Substitutions in a nanobody against DNA N-6-adenine-methyltransferase

Target, DNA N-6-adenine-methyltransferase: MNTDLMFSSKTDLWYTPIDFYEGLNSEFNFTLDPCSTHKNAKCAKHFTEDDNGLLQNWGGEVVFCNPPYGRVLKEWVKKASDEAKKPNTTVVMLIPARTDTTYFHDYIYNKAKEVRFIRGRLKFGGSKNAAPFPSMVVVF

Starting nanobody, numbered sequentially along the chain: EVQLVESGGGLVQAGGSLRLFCAASGFTVSDYWMAWLRQAPGKRREWVALIDVDGRTEYADSVKDRFTISRDNAKNTVSLQMNSLKPEDTAIYFCARKYKAGRDLWGQGTQVTVSS

Structure prediction before any mutation:
Amino acid sequence: MNTDLMFSSKTDLWYTPIDFYEGLNSEFNFTLDPCSTHKNAKCAKHFTEDDNGLLQNWGGEVVFCNPPYGRVLKEWVKKASDEAKKPNTTVVMLIPARTDTTYFHDYIYNKAKEVRFIRGRLKFGGSKNAAPFPSMVVVF
Amino acid sequence: EVQLVESGGGLVQAGGSLRLFCAASGFTVSDYWMAWLRQAPGKRREWVALIDVDGRTEYADSVKDRFTISRDNAKNTVSLQMNSLKPEDTAIYFCARKYKAGRDLWGQGTQVTVSS
């Protein structure tokens, strides 16, 4: 018997390296993860796909944002930029380092507080080879 | 409900060709980065091919010029054309939606066996 649960969308092996997150967290002391699952959340305060973090208020938080990569990525970058303008709000994003994109030029280049290009490529847990893309950390 | 279902695997002789298919439901494949990964017996999983939202493709060195990833937006599918197959290509092949760093969606996989 083959059920829909056996073909579930859940994945467990291509995950953010925990030591990478913990390094950033030791620096920033994150309080909000706006695009996670309940099981995959890095912070006690978090929003899931059902919550839709784009519609939520991030003001007053120190945010770790590891957003979806698809067509909505630029909306998440815009949201991060906008929310970081609120009092006592910091947004730290982990996203692909694609400097030829509109989201980079519209919201990051000469606009973010800091851009950290990760040397090499992140090697996600369980993978034999490094990711096909470089990463950057953007602080707004 | 979001699902990925791989098909098209099987047994093929070295030098042969095979085409894998990935049917997506619950989301539109053209809105996401989509990838093929594989896992050989006793080995760690590796990415094989990627197609982004703009149609740009990337391949692992081991399959470059032999494999082609493509997307059919009308059928909401992603496919992997595999030519000049070698025994080292034997693996379970997984289709994946790249959601964000460290969190992917993938299916159950389809077995490809290349005999010498």

All structures and binding outcomes here are computed predictions, not experimental measurements.

1. The first mutant carries W33Y, A101F and D104L. Binder Trp33 in CDR1 packs against target Tyr69, Pro96, Arg98 and Phe133. In CDR3, Ala101 touches target Leu94 and hydrogen-bonds through its backbone to Asn66 and Tyr69, while Asp104 grazes target Thr11. The mutant is predicted to weaken binding, and the start remains the current lead. No reliable pose emerges; phenylalanine may be too bulky at 101.

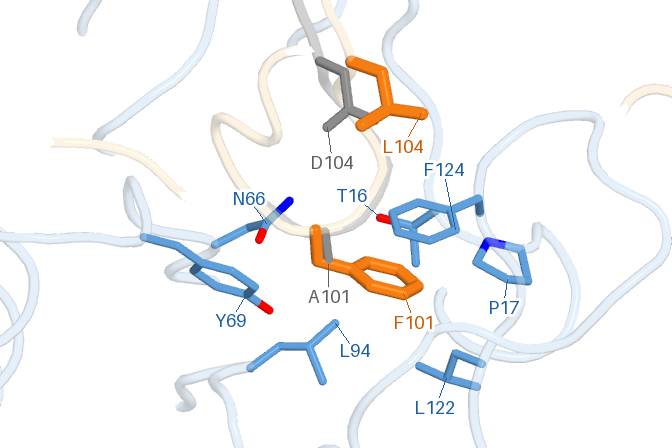
A101F and D104L near target Asn66, Tyr69 and Leu94, with old side chains gray, new ones orange and target residues blue. These views use one predicted model apiece and draw its polar contacts as dashes; the text goes by what most predictions agree on, which may be fewer bonds.

2. Y32H, R103A and D104L replace binder residues that respectively graze target Gly70, form a salt bridge with Glu49 and graze Thr11. The set is predicted to be neutral and is not kept. Binder Ala103 packs on target Trp14, while His32 and Leu104 make only marginal contact. The salt bridge appears dispensable here.

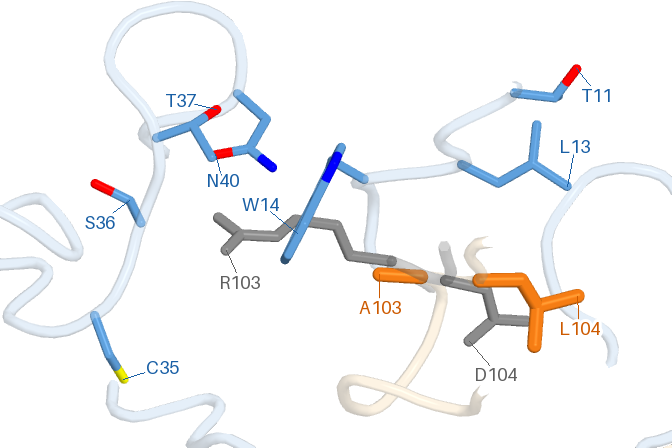
R103A and D104L near target Thr11, Leu13 and Trp14.

3. This mutant combines D31Y, K100H, G102Y and D104Y. Binder Asp31 forms a salt bridge with target Arg71, and Lys100 lies against target Asn66, Pro67 and Tyr69. Gly102 bonds to the target's Tyr15 backbone, and Asp104 skims its Thr11. Computed binding goes down, so the start stands. The pose is uncertain, perhaps because three new rings crowd CDR3.

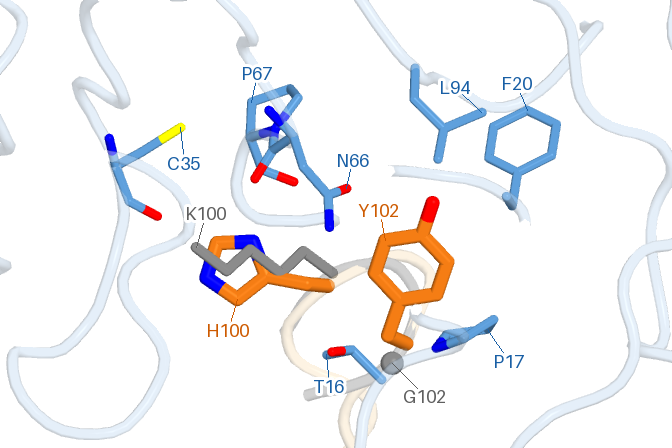
K100H and G102Y near target Pro17, Asn66 and Pro67.

4. K100N, A101I and G102D alter consecutive CDR3 residues, which contact target Asn66, Pro67 and Tyr69 (Lys100), Asn66, Tyr69 and Leu94 (Ala101), and Tyr15 (Gly102). The mutant ranks higher and becomes the current lead. In a shifted pose, binder Ile101 keeps the backbone hydrogen bonds and packs on target Pro17, Asn66, Leu94 and Leu122. Asn100 and Asp102 both hydrogen-bond to target Asn66. Fuller hydrophobic packing with polar support may explain the gain, though no substitution is isolated.

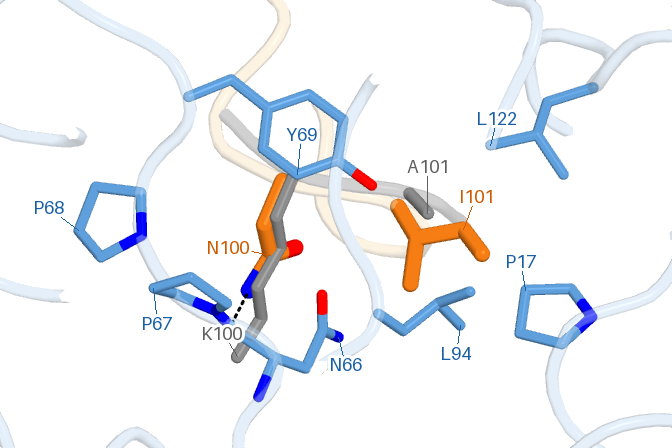
A101I and K100N near target Asn66, Tyr69, Leu94 and Leu122.

5. Next come L50K, V53W, Y99R and N100F. In CDR2, Leu50 packs on target Pro132 and Phe133, and Val53 on Gly70. In CDR3, Tyr99 rests on target Pro68, and Asn100 bonds to the Asn66 backbone. This is a much poorer predicted binder and is dropped. Its placement is unresolved; a lysine against nonpolar rings is one plausible cost.

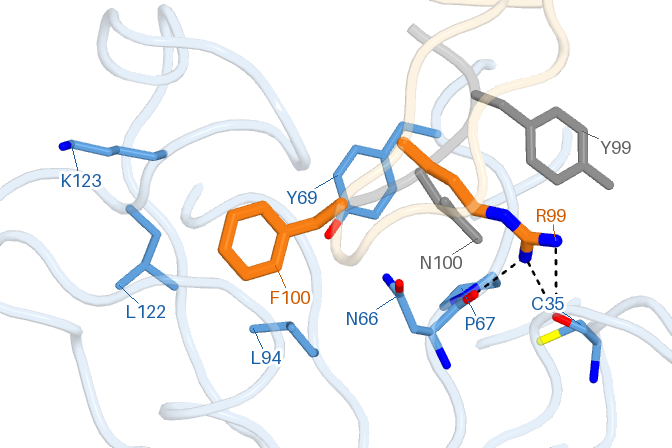
N100F and Y99R near target Asn66, Pro67 and Tyr69.

6. D52Y replaces a CDR2 salt bridge partner of target Arg98, and K98F a CDR3 lysine lying on target Phe124 and Phe133. Computed binding is essentially unchanged, and the current lead stays. Binder Tyr52 packs on target Arg98, and Phe98 adds target Pro132 to its contacts. The pose shifts and binder Ala35 and Leu37 leave target Phe124, possibly offsetting any gain.

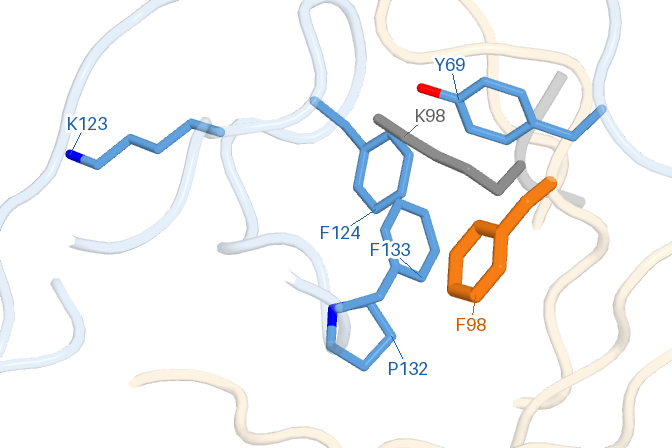
K98F near target Phe124, Pro132 and Phe133.

7. The substitutions are D31E, D54E, R56Y and D104L. Binder Asp31 pairs with target Arg71, Asp54 brushes Arg98, and Arg56 pairs with Asp100. Binder Asp104 now packs on target Phe124 and bonds to the Gly125 backbone. The mutant ranks lower and is discarded. The pose shifts, Glu31 only retains packing and a backbone bond, Glu54 and Tyr56 find no steady partner, and Leu104 leaves target Phe124. Losing two salt bridges probably contributes.

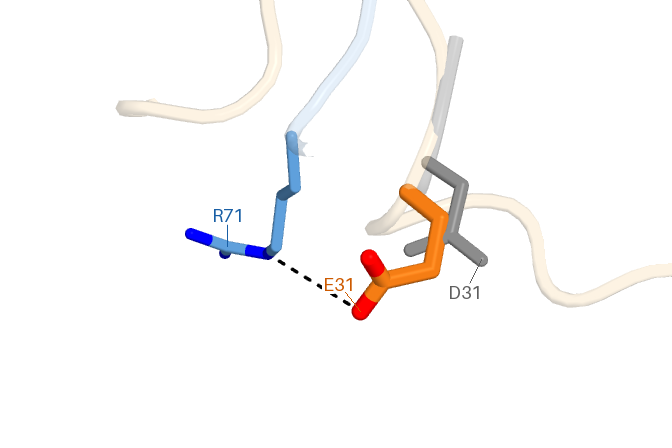
D31E beside target Arg71.

8. S30Y and D31P change two binder residues bonded to target Arg71. With them, Y99Q and D102Q change one that packs on target Pro68 and one that contacts Pro17 and Asn66. The set is predicted to be strongly deleterious and is not kept. No dependable pose is found; proline at 31 removes both a charge and a backbone NH, which could matter.

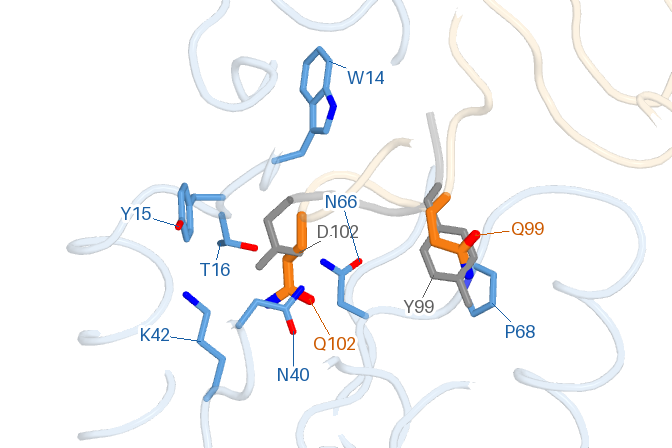
D102Q and Y99Q near target Tyr15, Asn66 and Pro68.

9. Y32S shrinks a binder residue that grazes target Gly70, and D52Y again replaces the partner of target Arg98. Computed binding goes up, making this the current lead. Binder Tyr52 packs on target Arg98, Ser32 stays marginal, and binder Trp33 and Lys98 gain contact with target Tyr69. An aromatic face suits arginine's flat cationic group, but D52Y was part of the neutral mutant 6, so its partner substitution appears to matter.

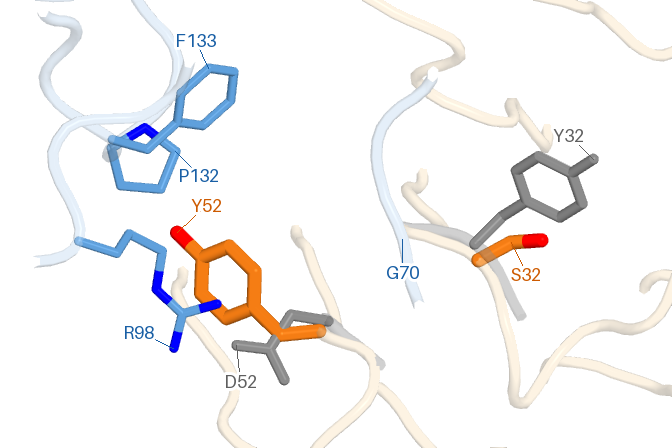
D52Y and Y32S near target Gly70 and Arg98.

10. This mutant has V53R, Y99F, N100D and D104N. Binder Val53 touches target Gly70 and Arg71, Tyr99 touches Pro68, Asn100 touches Asn66 and Tyr69, and Asp104 touches Phe124 and Gly125. It ranks far lower, leaving the current lead in place. Without a trustworthy pose, repulsion between binder Arg53 and target Arg71 is only a guess.

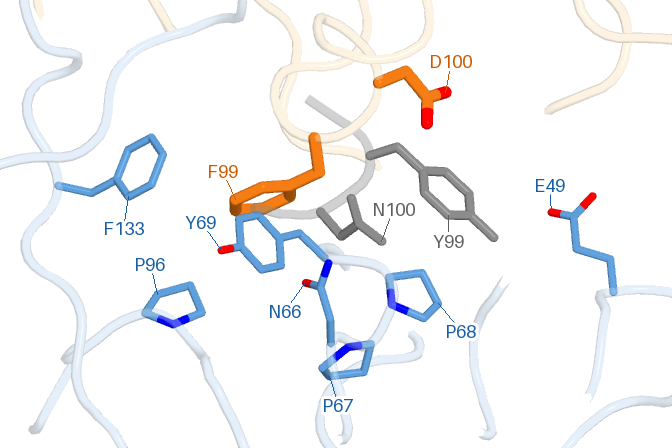
Y99F and N100D, laid onto the earlier design's pose, near target Asn66, Pro68 and Tyr69.

11. W33M and D104I replace the binder tryptophan on target Tyr69, Pro96, Arg98 and Phe133 and the aspartate on target Phe124 and Gly125. The pair is predicted to weaken binding greatly and is set aside. In a shifted pose, binder Met33 reaches only target Tyr69 and Phe133, and Ile104 moves to target Asp12 and Trp14. Thinner coverage of the aromatic patch may be the cost in this background.

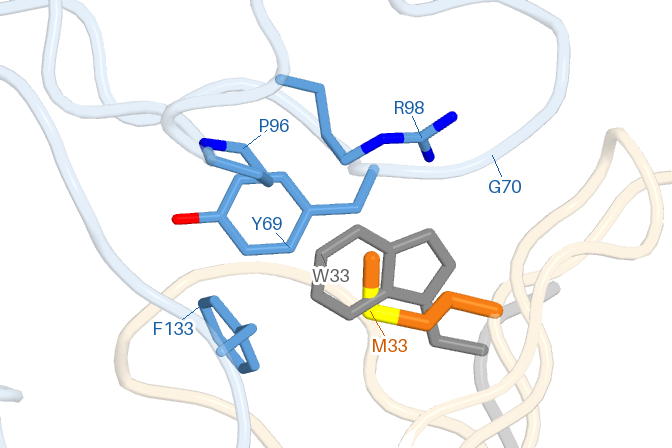
W33M near target Tyr69, Pro96, Arg98 and Phe133.

12. S32Y, Y52G, I101E and D104E are made together. The old binder residues respectively graze target Gly70, pack on Arg98, nestle against Leu94 and Leu122, and lie on Phe124. Computed binding goes down sharply, and the mutant is dropped. No pose is secure; burying Glu101 among leucines would probably be costly.

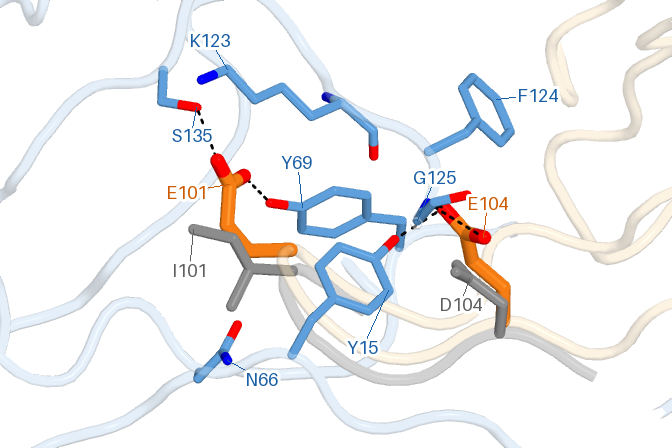
I101E and D104E near target Asn66, Tyr69 and Phe124.

13. W33Y changes the binder ring on target Tyr69, Pro96, Arg98 and Phe133, and I101S the side chain on target Asn66, Leu94 and Leu122. The result is a poorer predicted binder and is not kept. Tyr33 trades target Arg98 for Gly70, while Ser101 gains a hydrogen bond to target Asn66 but loses Leu122. The polar bond may not repay the lost packing.

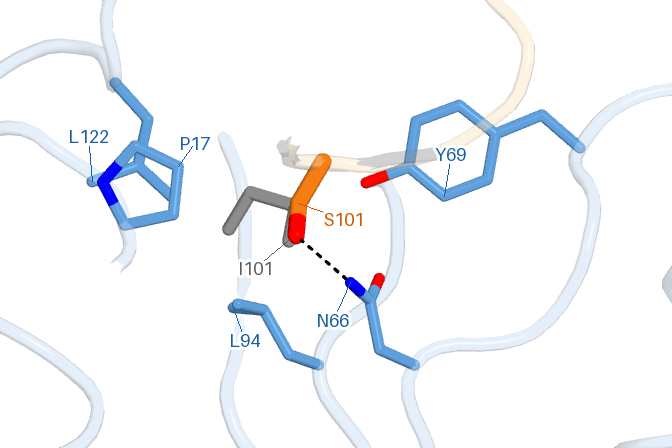
I101S near target Asn66, Leu94 and Leu122.

14. Y52N and N100G replace binder residues that pack on target Arg98 and on target Asn66 and Tyr69. The pair is predicted to be deleterious, so the current lead holds. Asn52 has no steady contact, and Gly100 makes only a backbone bond to target Pro67. Reduced packing at either position could be responsible.

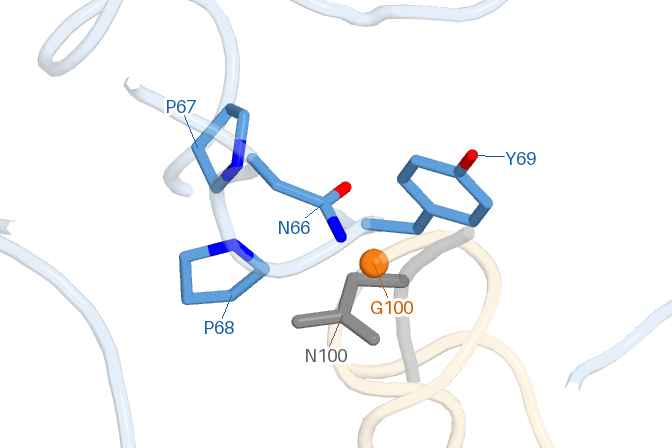
N100G near target Asn66, Pro67 and Tyr69.

15. In S32D, A35Y and Y99N, the old binder residues skim target Gly70, pack on Phe124 and rest on Pro68, respectively. The mutant ranks lower and is discarded. It docks elsewhere, with Asn99 bonding to target Thr90 and Lys113, Tyr35 brushing target Lys85 to Asn88, and Asp32 unengaged. Tyrosine at 35 may not fit the original site.

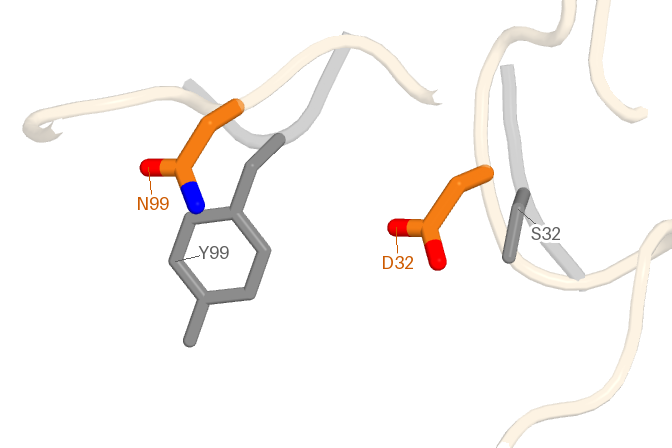
Y99N and S32D, with the old binder laid onto the new pose and no target residue near enough to draw.

16. L50S shortens the binder side chain on target Pro132 and Phe133, and D104E lengthens the one on target Phe124 and Gly125. The mutant is predicted to weaken binding severely and is not kept. The pose is undetermined, but as with L50K, a polar residue at 50 may suit those rings poorly.

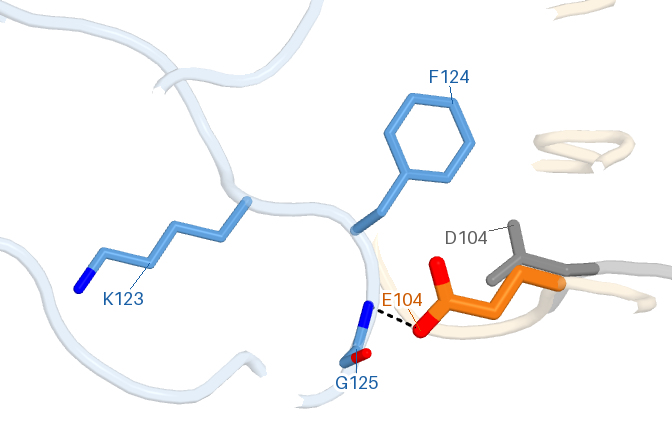
D104E near target Lys123, Phe124 and Gly125.

17. R56K and R97P replace two binder arginines, one paired with target Asp100 near Arg98, the other brushing target Tyr69. This is a far poorer predicted binder, and the current lead stays. No credible pose results. The old contacts explain little, though proline might distort the base of CDR3.

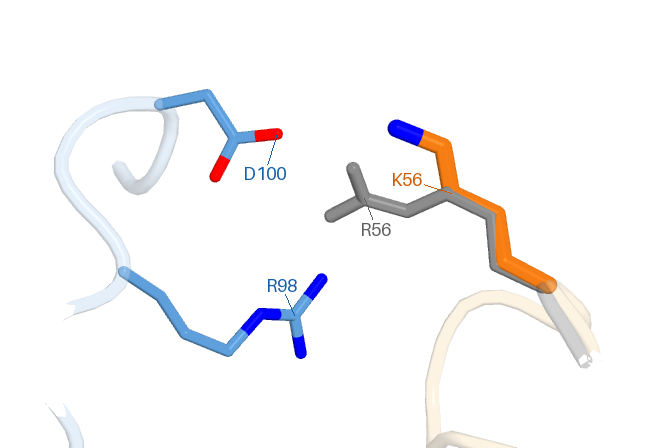
R56K, laid onto the earlier design's pose, near target Arg98 and Asp100.

18. This mutant combines W33M, V53A, K98F and D104I. Binder Trp33 covers target Tyr69, Pro96, Arg98 and Phe133, and Val53 touches Gly70 and Arg71. Binder Lys98 lies on target Tyr69, Phe124 and Phe133, and Asp104 on Phe124 and Gly125. The set is predicted to strengthen binding greatly and is kept. The pose shifts: Met33 packs on target Tyr69, Pro96 and Phe133, Phe98 on Phe124, Pro132 and Phe133, and Ile104 on Phe124. Ala53 gains a backbone bond to target Arg71. W33M and D104I fared badly in mutant 11, so V53A, K98F or both make the difference, perhaps by completing a hydrophobic cluster.

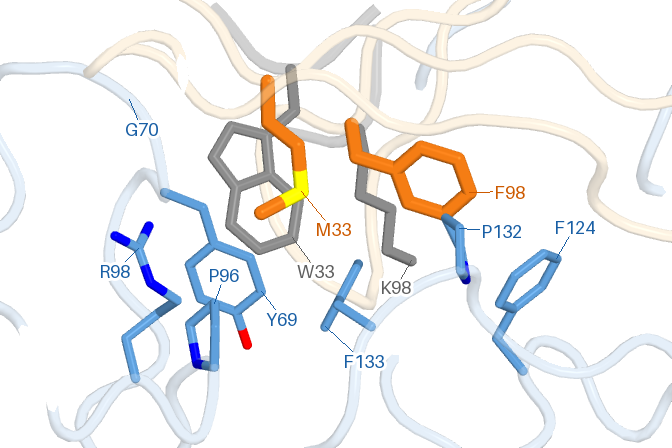
W33M and K98F near target Tyr69, Pro96, Phe124, Pro132 and Phe133.

Mutant 18 is the best design, ranking far above the start with a confidently predicted interface. It carries Y32S, W33M, D52Y, V53A, K98F, K100N, A101I, G102D and D104I.

Final sequence: EVQLVESGGGLVQAGGSLRLFCAASGFTVSDSMMAWLRQAPGKRREWVALIYADGRTEYADSVKDRFTISRDNAKNTVSLQMNSLKPEDTAIYFCARFYNIDRILWGQGTQVTVSS

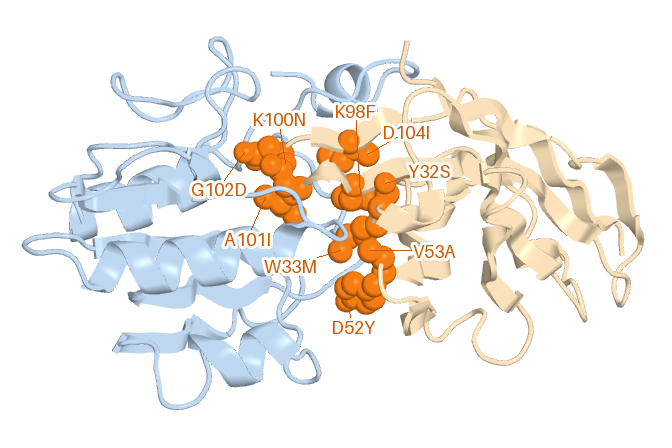
The whole final complex, target pale blue and binder pale orange, with side chains that differ from the start as orange spheres.

The predictions favor nonpolar coverage of target Tyr69, Pro96, Phe124, Pro132 and Phe133. The binder supplies it with Met33, Leu50, Phe98, Ile104 and Ile101, which ends up against target Tyr69, Phe124 and Phe133. These side chains appear to work as a set.

Around them, the predictions favor compact polar binder residues, Asn100 and Asp102, bonding to target Asn66, and Tyr99 on target Pro68. Target Arg71 takes binder Asp31 and the backbones of Ser30 and Ala53. Target Arg98 takes binder Tyr52 and Asp54, and target Asp100 pairs with binder Arg56.

The predictions disfavor polar residues at binder 50 or 101, phenylalanine at 101, large residues at 53, proline at 31 or 97, and replacing Tyr99. Each was tried only alongside other substitutions, so these cautions remain inferences.